Target, ribonuclease VapC: MTLYDSSVLIDYLDGRKDAVEYVRDHHGDRALAPPLVLYEVYQGEVFKTGPTDFDAVDAALEWLVVVDETREFARAAAELQDAVAADGSPLAARDAFVAGAARALDERLAVADRDFDVDGIRDELDVDFL

Starting design, a 79-residue minibinder: NLRELIEQLQEVEETLREIRREIRRVERALAALAGSSGPGSRRRRRELEEERAAARNRENYRAAHALSLEFRIEDLIAQ

Computed backbone of the complex, before any changes:
Amino acid sequence: MTLYDSSVLIDYLDGRKDAVEYVRDHHGDRALAPPLVLYEVYQGEVFKTGPTDFDAVDAALEWLVVVDETREFARAAAELQDAVAADGSPLAARDAFVAGAARALDERLAVADRDFDVDGIRDELDVDFL
Amino acid sequence: NLRELIEQLQEVEETLREIRREIRRVERALAALAGSSGPGSRRRRRELEEERAAARNRENYRAAHALSLEFRIEDLIAQ
Repeated sequence: MTLYDSSVLIDYLDGRKDAVEYVRDHHGDRALAPPLVLYEVYQGEVFKTGPTDFDAVDAALEWLVVVDETREFARAAAELQDAVAADGSPLAARDAFVAGAARALDERLAVADRDFDVDGIRDELDVDFL
Repeated sequence: NLRELIEQLQEVEETLREIRREIRRVERALAALAGSSGPGSRRRRRELEEERAAARNRENYRAAHALSLEFRIEDLIAQ
């Protein structure tokens, strides 16, 4: 299974080659996202020029399963942050929550945002950088 | 079922063709304003640029929807 950051989903919706190819190569796997990631995708639609159309977003991402977050996800995010901060480069809070969801589920994280590429992240998480 | 996905894909592709025609019409109107100046031409240019941006956003979402339908069709054929 693959857990998607909003950076990949937004690039996919915009037709960017790297994101389209990544989704194509992994569409046989279950695709996951936490609720915050889906909100960030909807927020992107809110600020685009033209009438807001959430149904178009839903139709394009119907293959995506939104996961419920629990106390365990919050703990996993904090444990991951503790490990990478020991190497000197903590994640922003939202990045830690997204990475923590992937860690709690023991799944690969897909990101297009270089802010995730902190020292130690690859030791703590299976991550694909686009 | 597979028949329904193929029909949905055809509808999305027809919508894409319509959006692309709209973009071409707007781009021709922008080209016709090239070299024009003054507040009326500036206002019309801004309006056309907004129309183009909105149409391109609709194009992008419909193209992504078509890709998602293609992936589902591929998965059903592979079963």

The binder's second helix lay across several helices and loops of the target. At one end of the site were the target's E45, K48 and T49. The middle was largely hydrophobic, with Y12, L13, V20, A56, V57, A59, A60 and W63, and acidic E62 nearby. Target V23, R24 and H27 formed the other end.

All structures and binding effects described here were computed, not measured. Each round made replacements in the parent, the best design up to that point.

## Round 1: A53E and F71W

Binder A53 rested on target T49, and binder F71 on target Y12, V23, R24 and H27. Together, the replacements were a predicted gain for binding, and both were kept. E53 added a hydrogen bond to T49, while W71 met the same residues as F71 with a larger ring. Either could have offset the contacts weakened at binder A64, L67 and S68.

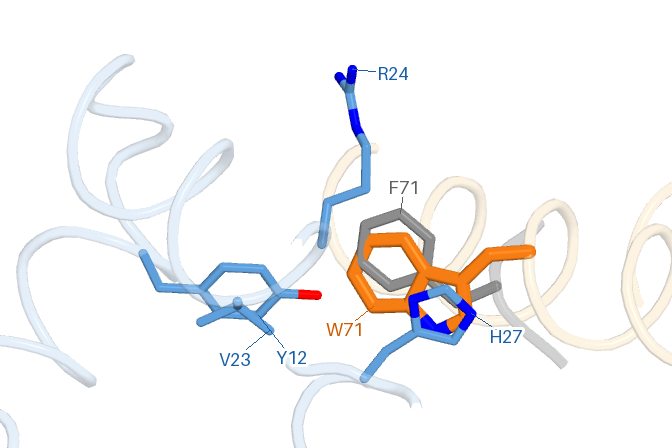
F71W, with the old side chain in gray, the new one in orange and target Y12, V23, R24 and H27 in blue. Here and below, any dashes link polar atoms that lie close in one sampled model; some don't hold up in repeat predictions, and the text doesn't count them.

## Round 2: N60D and L67P

Binder N60 lay against target D14, and binder L67 grazed target V20. The binder bearing both replacements was predicted to stick far worse than the parent. It could not be placed reliably on the target. Aspartate may have repelled D14, and proline may have distorted the helix.

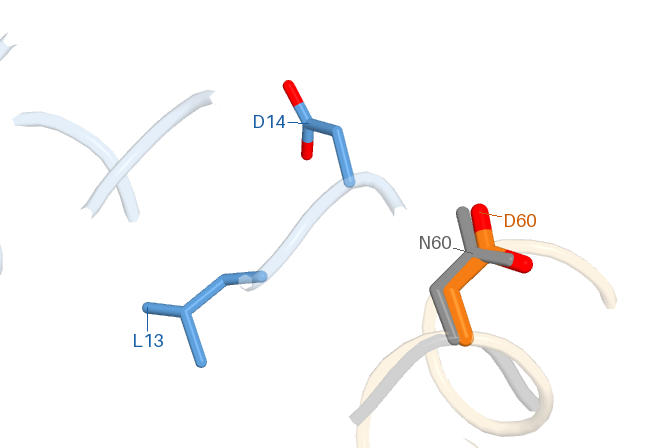
N60D, laid onto the parent's pose, beside target L13 and D14.

## Round 3: W71R

Arginine replaced the tryptophan that sat against target Y12, V23, R24 and H27. The binder's modelled grip was thereby greatly loosened. No dependable pose emerged, but a flexible, charged chain was probably a poor substitute for a broad ring, especially beside the target's positive R24.

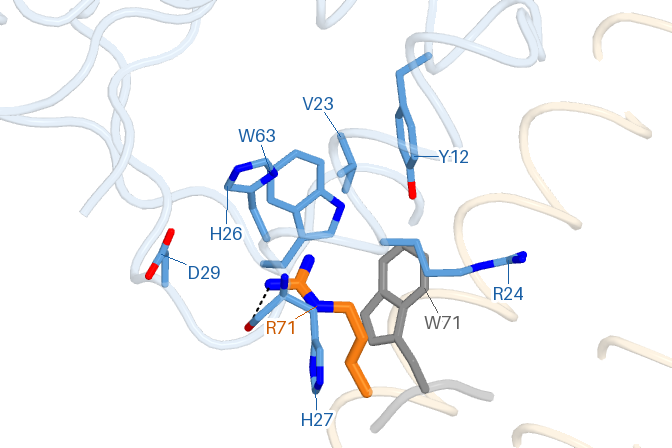
W71R among target residues including Y12, V23, R24 and H27.

## Round 4: E50D

Binder E50 only brushed target T49. The E50D variant was computed to bind about as tightly as the parent and was not kept. The shorter acid made fuller contact with T49, apparently to little effect.

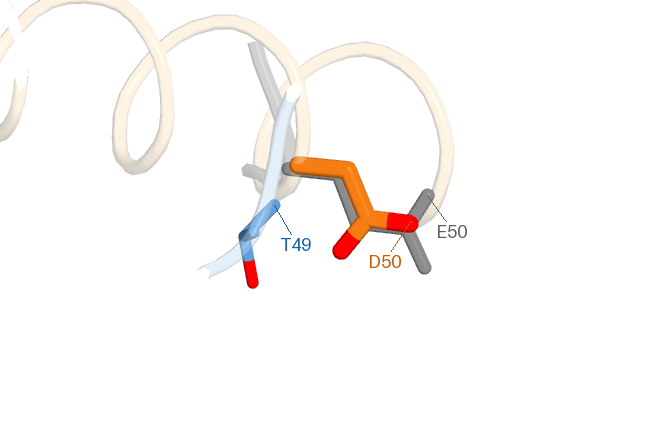
E50D beside target T49.

## Round 5: Y61S

Binder Y61 nestled against target L13, E45, A56 and V57, and hydrogen-bonded to E45 and K48. Carrying Y61S, the binder underperformed the parent in predicted binding. Serine lost the hydrogen bonds and only skimmed target L13, A56, V57 and A60, probably being too short to fill the space or reach the polar partners.

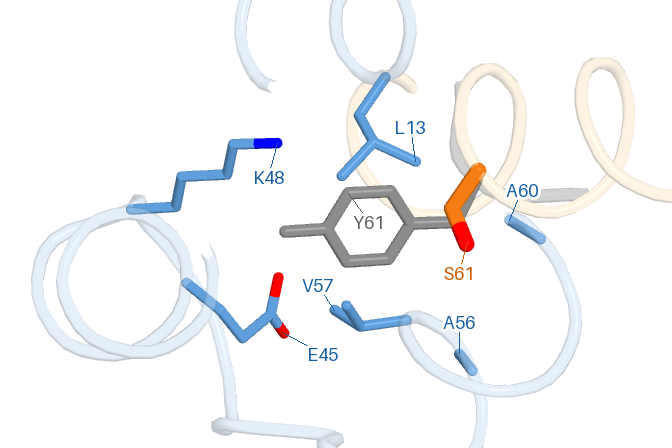
Y61S with target L13, E45, K48, A56, V57 and A60.

## Round 6: Q8R

Q8, on the binder's first helix, scarcely reached target E62. The replacement counted as a gain for modelled binding and entered the parent. R8 formed a salt bridge with E62, suggesting that a longer, positive side chain suited this acidic spot.

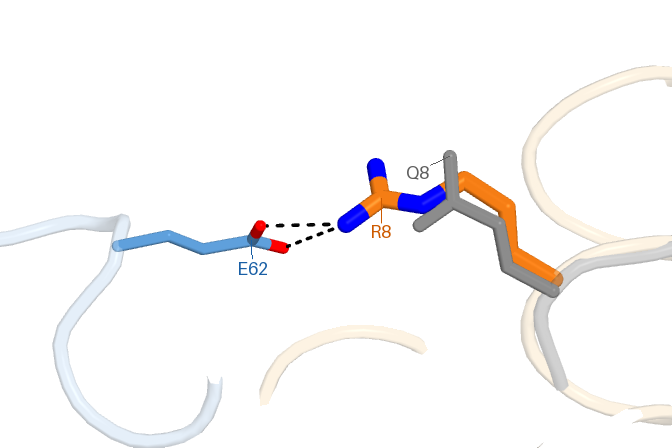
Q8R beside target E62.

## Round 7: E50D and S68P

Binder E50 lightly touched target T49, as binder S68 did target Y12, A60 and W63. With both replacements, the binder was expected to stick better than the parent, and both were carried forward.

D50 settled against T49 and P68 against W63. Binder A64 and L67 regained contact with target L13 and V20, and binder E74 formed a salt bridge with target R24, although W71 lost its packing with target Y12. Since E50D alone had been neutral, proline was the likelier cause. It usually strains a helix, but here its compact, nonpolar ring may have improved the fit.

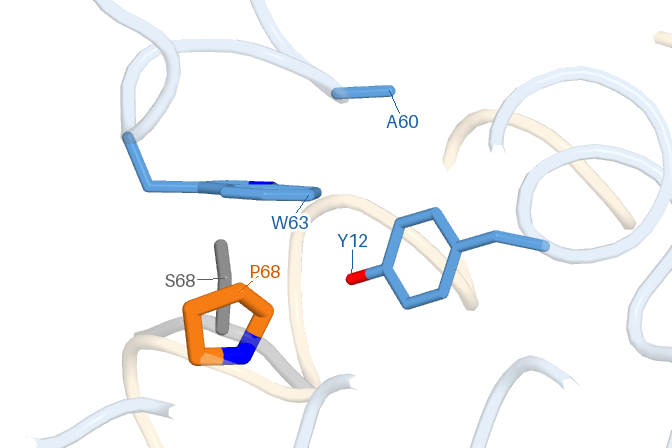
S68P with target Y12, A60 and W63.

## Round 8: A54G and N57T

Binder A54 touched target T49, while binder N57 leaned on target K48 and hydrogen-bonded to the T49 backbone. Replacing both sharply loosened the predicted grip. The hydrogen bond disappeared, and G54 and T57 made only glancing contact with that loop. Both new residues also tend to be unfavorable in helices, which may have added to the cost.

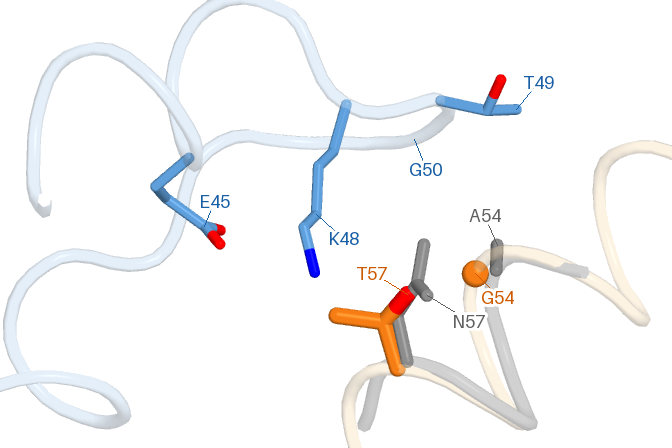
N57T and A54G with target E45, K48, T49 and G50.

## Round 9: R62M and H65E

Binder R62 had no stable target partner, and binder H65 covered target A59 and A60. This variant was computed to bind less tightly than the parent. M62 found no partner either, E65 retained only A59, and binder R8 lost its salt bridge, though binder L67 gained contact with target Y12. Removing a positive charge and adding a negative one near target D53 and E62 was plausibly unfavorable.

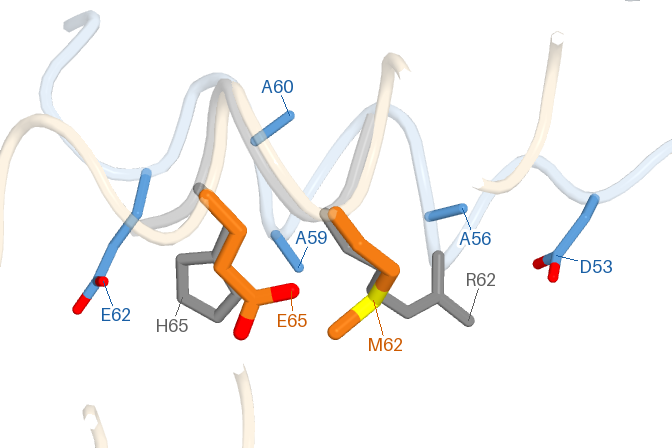
H65E and R62M with target D53, A56, A59, A60 and E62.

## Round 10: W71F

Binder W71 now lay against target V23, R24 and H27. With phenylalanine restored, the binder fell far short of the parent in predicted binding. F71 kept R24 and H27 but lost V23, so tryptophan's extra reach probably mattered. This also suggested that F71W had contributed in round 1.

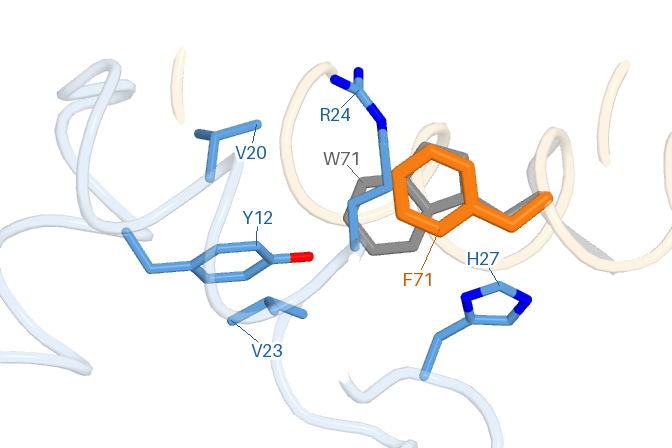
W71F with target Y12, V20, V23, R24 and H27.

## Round 11: E53R and Y61D

Binder E53 hydrogen-bonded to target T49, and binder Y61 filled the space among target L13, E45, K48, A56 and V57. The pair amounted to a large predicted loss for binding, with no trustworthy pose. Given round 5, removing the ring was a likely cause, perhaps worsened by placing an acid near E45. The effect of E53R could not be separated.

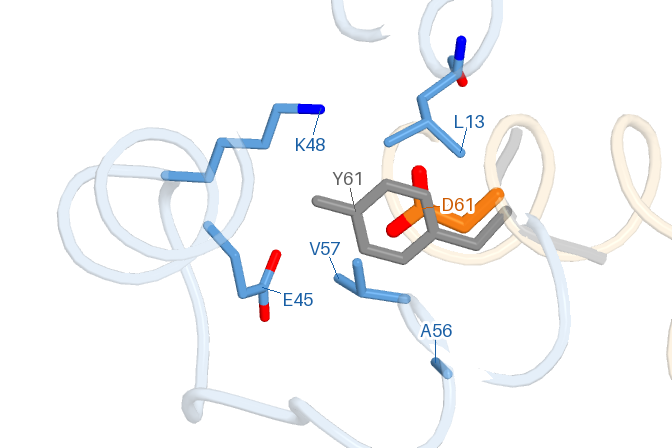
Y61D, laid onto the parent's pose, with target L13, E45, K48, A56 and V57.

## Round 12: A64F and W71E

Binder A64 sat against target Y12 and L13, with a backbone hydrogen bond to Y12, and binder W71 met target V23, R24 and H27. The doubly replaced binder was modelled as sticking far worse than the parent. It adopted a different pose, with F64 on target D53 and E71 lacking a steady partner. Crowding at 64, loss of the ring at 71, or both could have displaced it.

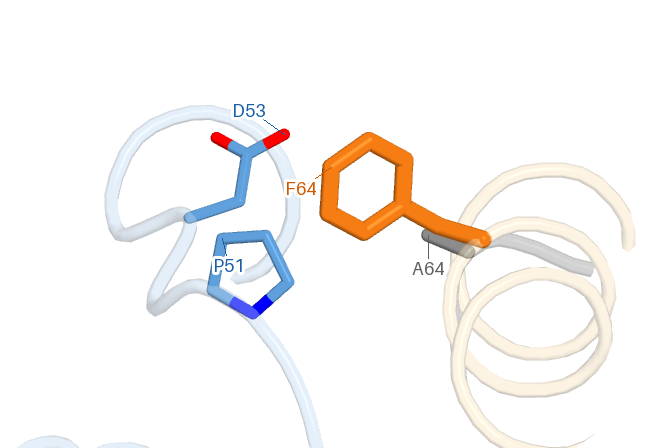
A64F near target P51 and D53, with the old binder laid onto the new pose.

## Round 13: A64W and H65I

Binder A64 was tucked against target Y12 and L13, and its neighbor H65 against target A59 and A60. Altering both left the computed grip much weaker. The pose was too uncertain to read contacts from. Bulk at 64 may again have been hard to accommodate, though it was never tested alone.

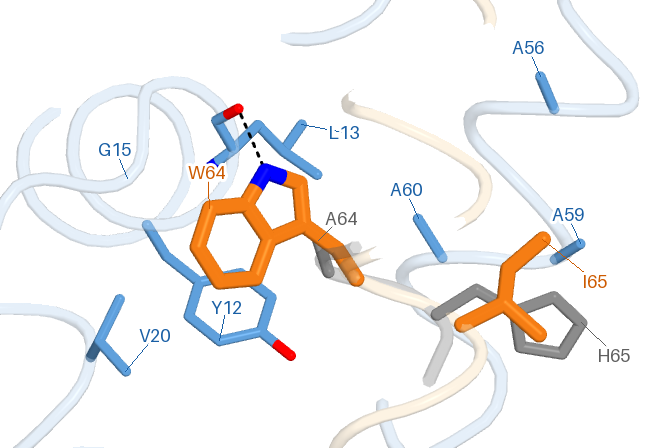
A64W and H65I among target residues including Y12, L13, A59 and A60.

## Round 14: L67A, P68L and E74D

Binder L67 and P68 touched target V20 and W63 respectively, and binder E74 paired with target R24. The variant was predicted to bind far less tightly than the parent. L68 still met W63, but the shorter A67 and D74 lost their partners, and binder A64 came away from target L13. These losses probably outweighed a new hydrogen bond from binder H65 to target E62.

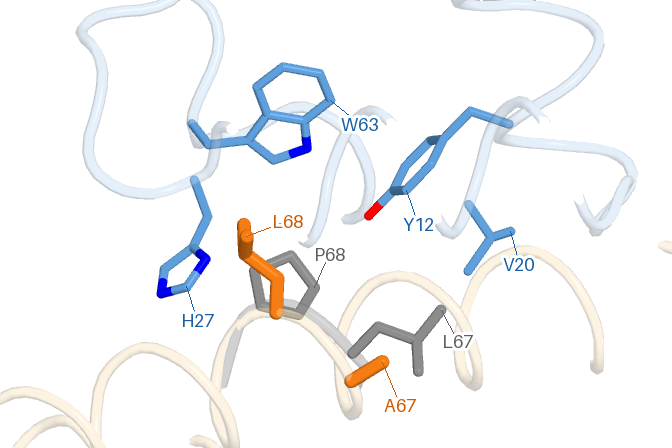
P68L and L67A with target Y12, V20, H27 and W63.

## Round 15: R62A, A63I and H65Y

Of these binder residues, only H65 had lasting contacts, with target A59 and A60. Carrying all three replacements, the binder outperformed the parent in modelled binding and took its place. Y65 covered the same alanines, A62 and I63 had no steady partners, and binder N57 lost contact with target K48. The larger ring may have covered the alanines better, but the contacts did not explain the gain.

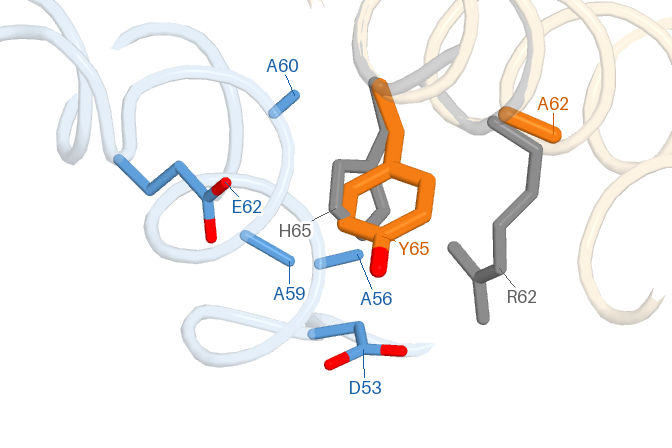
H65Y and R62A with target D53, A56, A59, A60 and E62.

## Round 16: R72K

Binder R72 made marginal contact with target E62. The replacement was a non-event for predicted binding, and the parent stayed. K72 held no steady contact, and binder Y65 slipped off target A60. Position 72 seemingly contributed little, or needed only the retained positive charge.

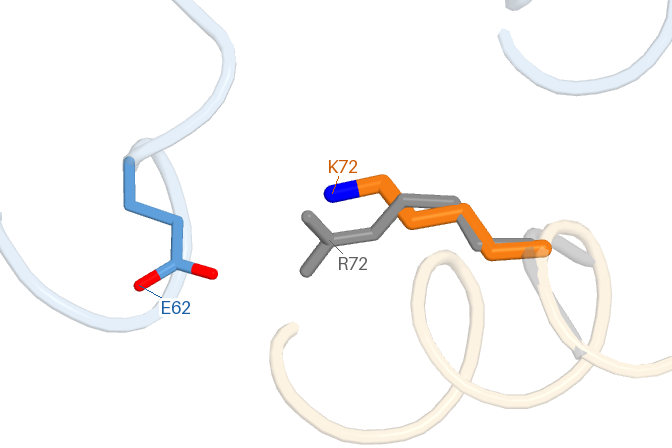
R72K near target E62.

## The resulting design

The best design came from round 15 and was predicted to bind far better than the start. It carried Q8R, E50D, A53E, R62A, A63I, H65Y, S68P and F71W.

Final sequence: NLRELIERLQEVEETLREIRREIRRVERALAALAGSSGPGSRRRRRELEDEREAARNRENYAIAYALPLEWRIEDLIAQ

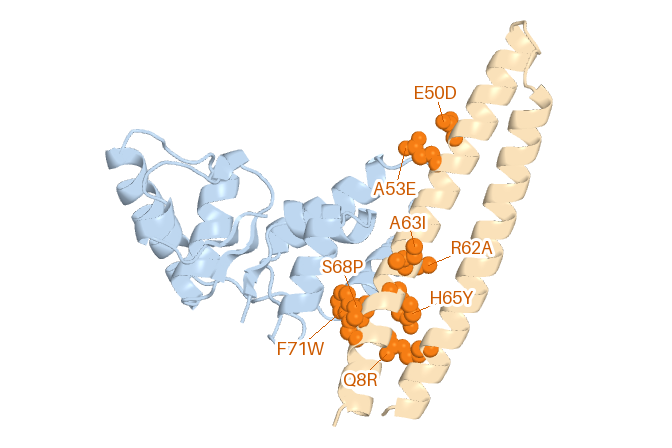
The final complex, with the target in pale blue, the binder in pale orange and side chains that differ from the start as orange spheres.

## What the target wanted

The predictions favored two aromatic anchors on the binder's second helix. Y61 combined packing against target L13, A56 and V57 with hydrogen bonds to E45 and K48, and W71 spanned target V23, R24 and H27. Between them, on evidence from combined replacements, they favored a small A64, an aromatic Y65, and nonpolar L67 and P68 facing target V20 and W63.

Around this core, they favored complementary polar groups: binder R8 for target E62, binder E74 for target R24, and binder N57 for the target's T49 backbone. They disfavored smaller or charged residues at either anchor. Bulk at 64, acids at 60 or 65, proline at 67, and shorter side chains at 54, 57, 67 or 74 also appeared worth avoiding, though each was tried only alongside other replacements.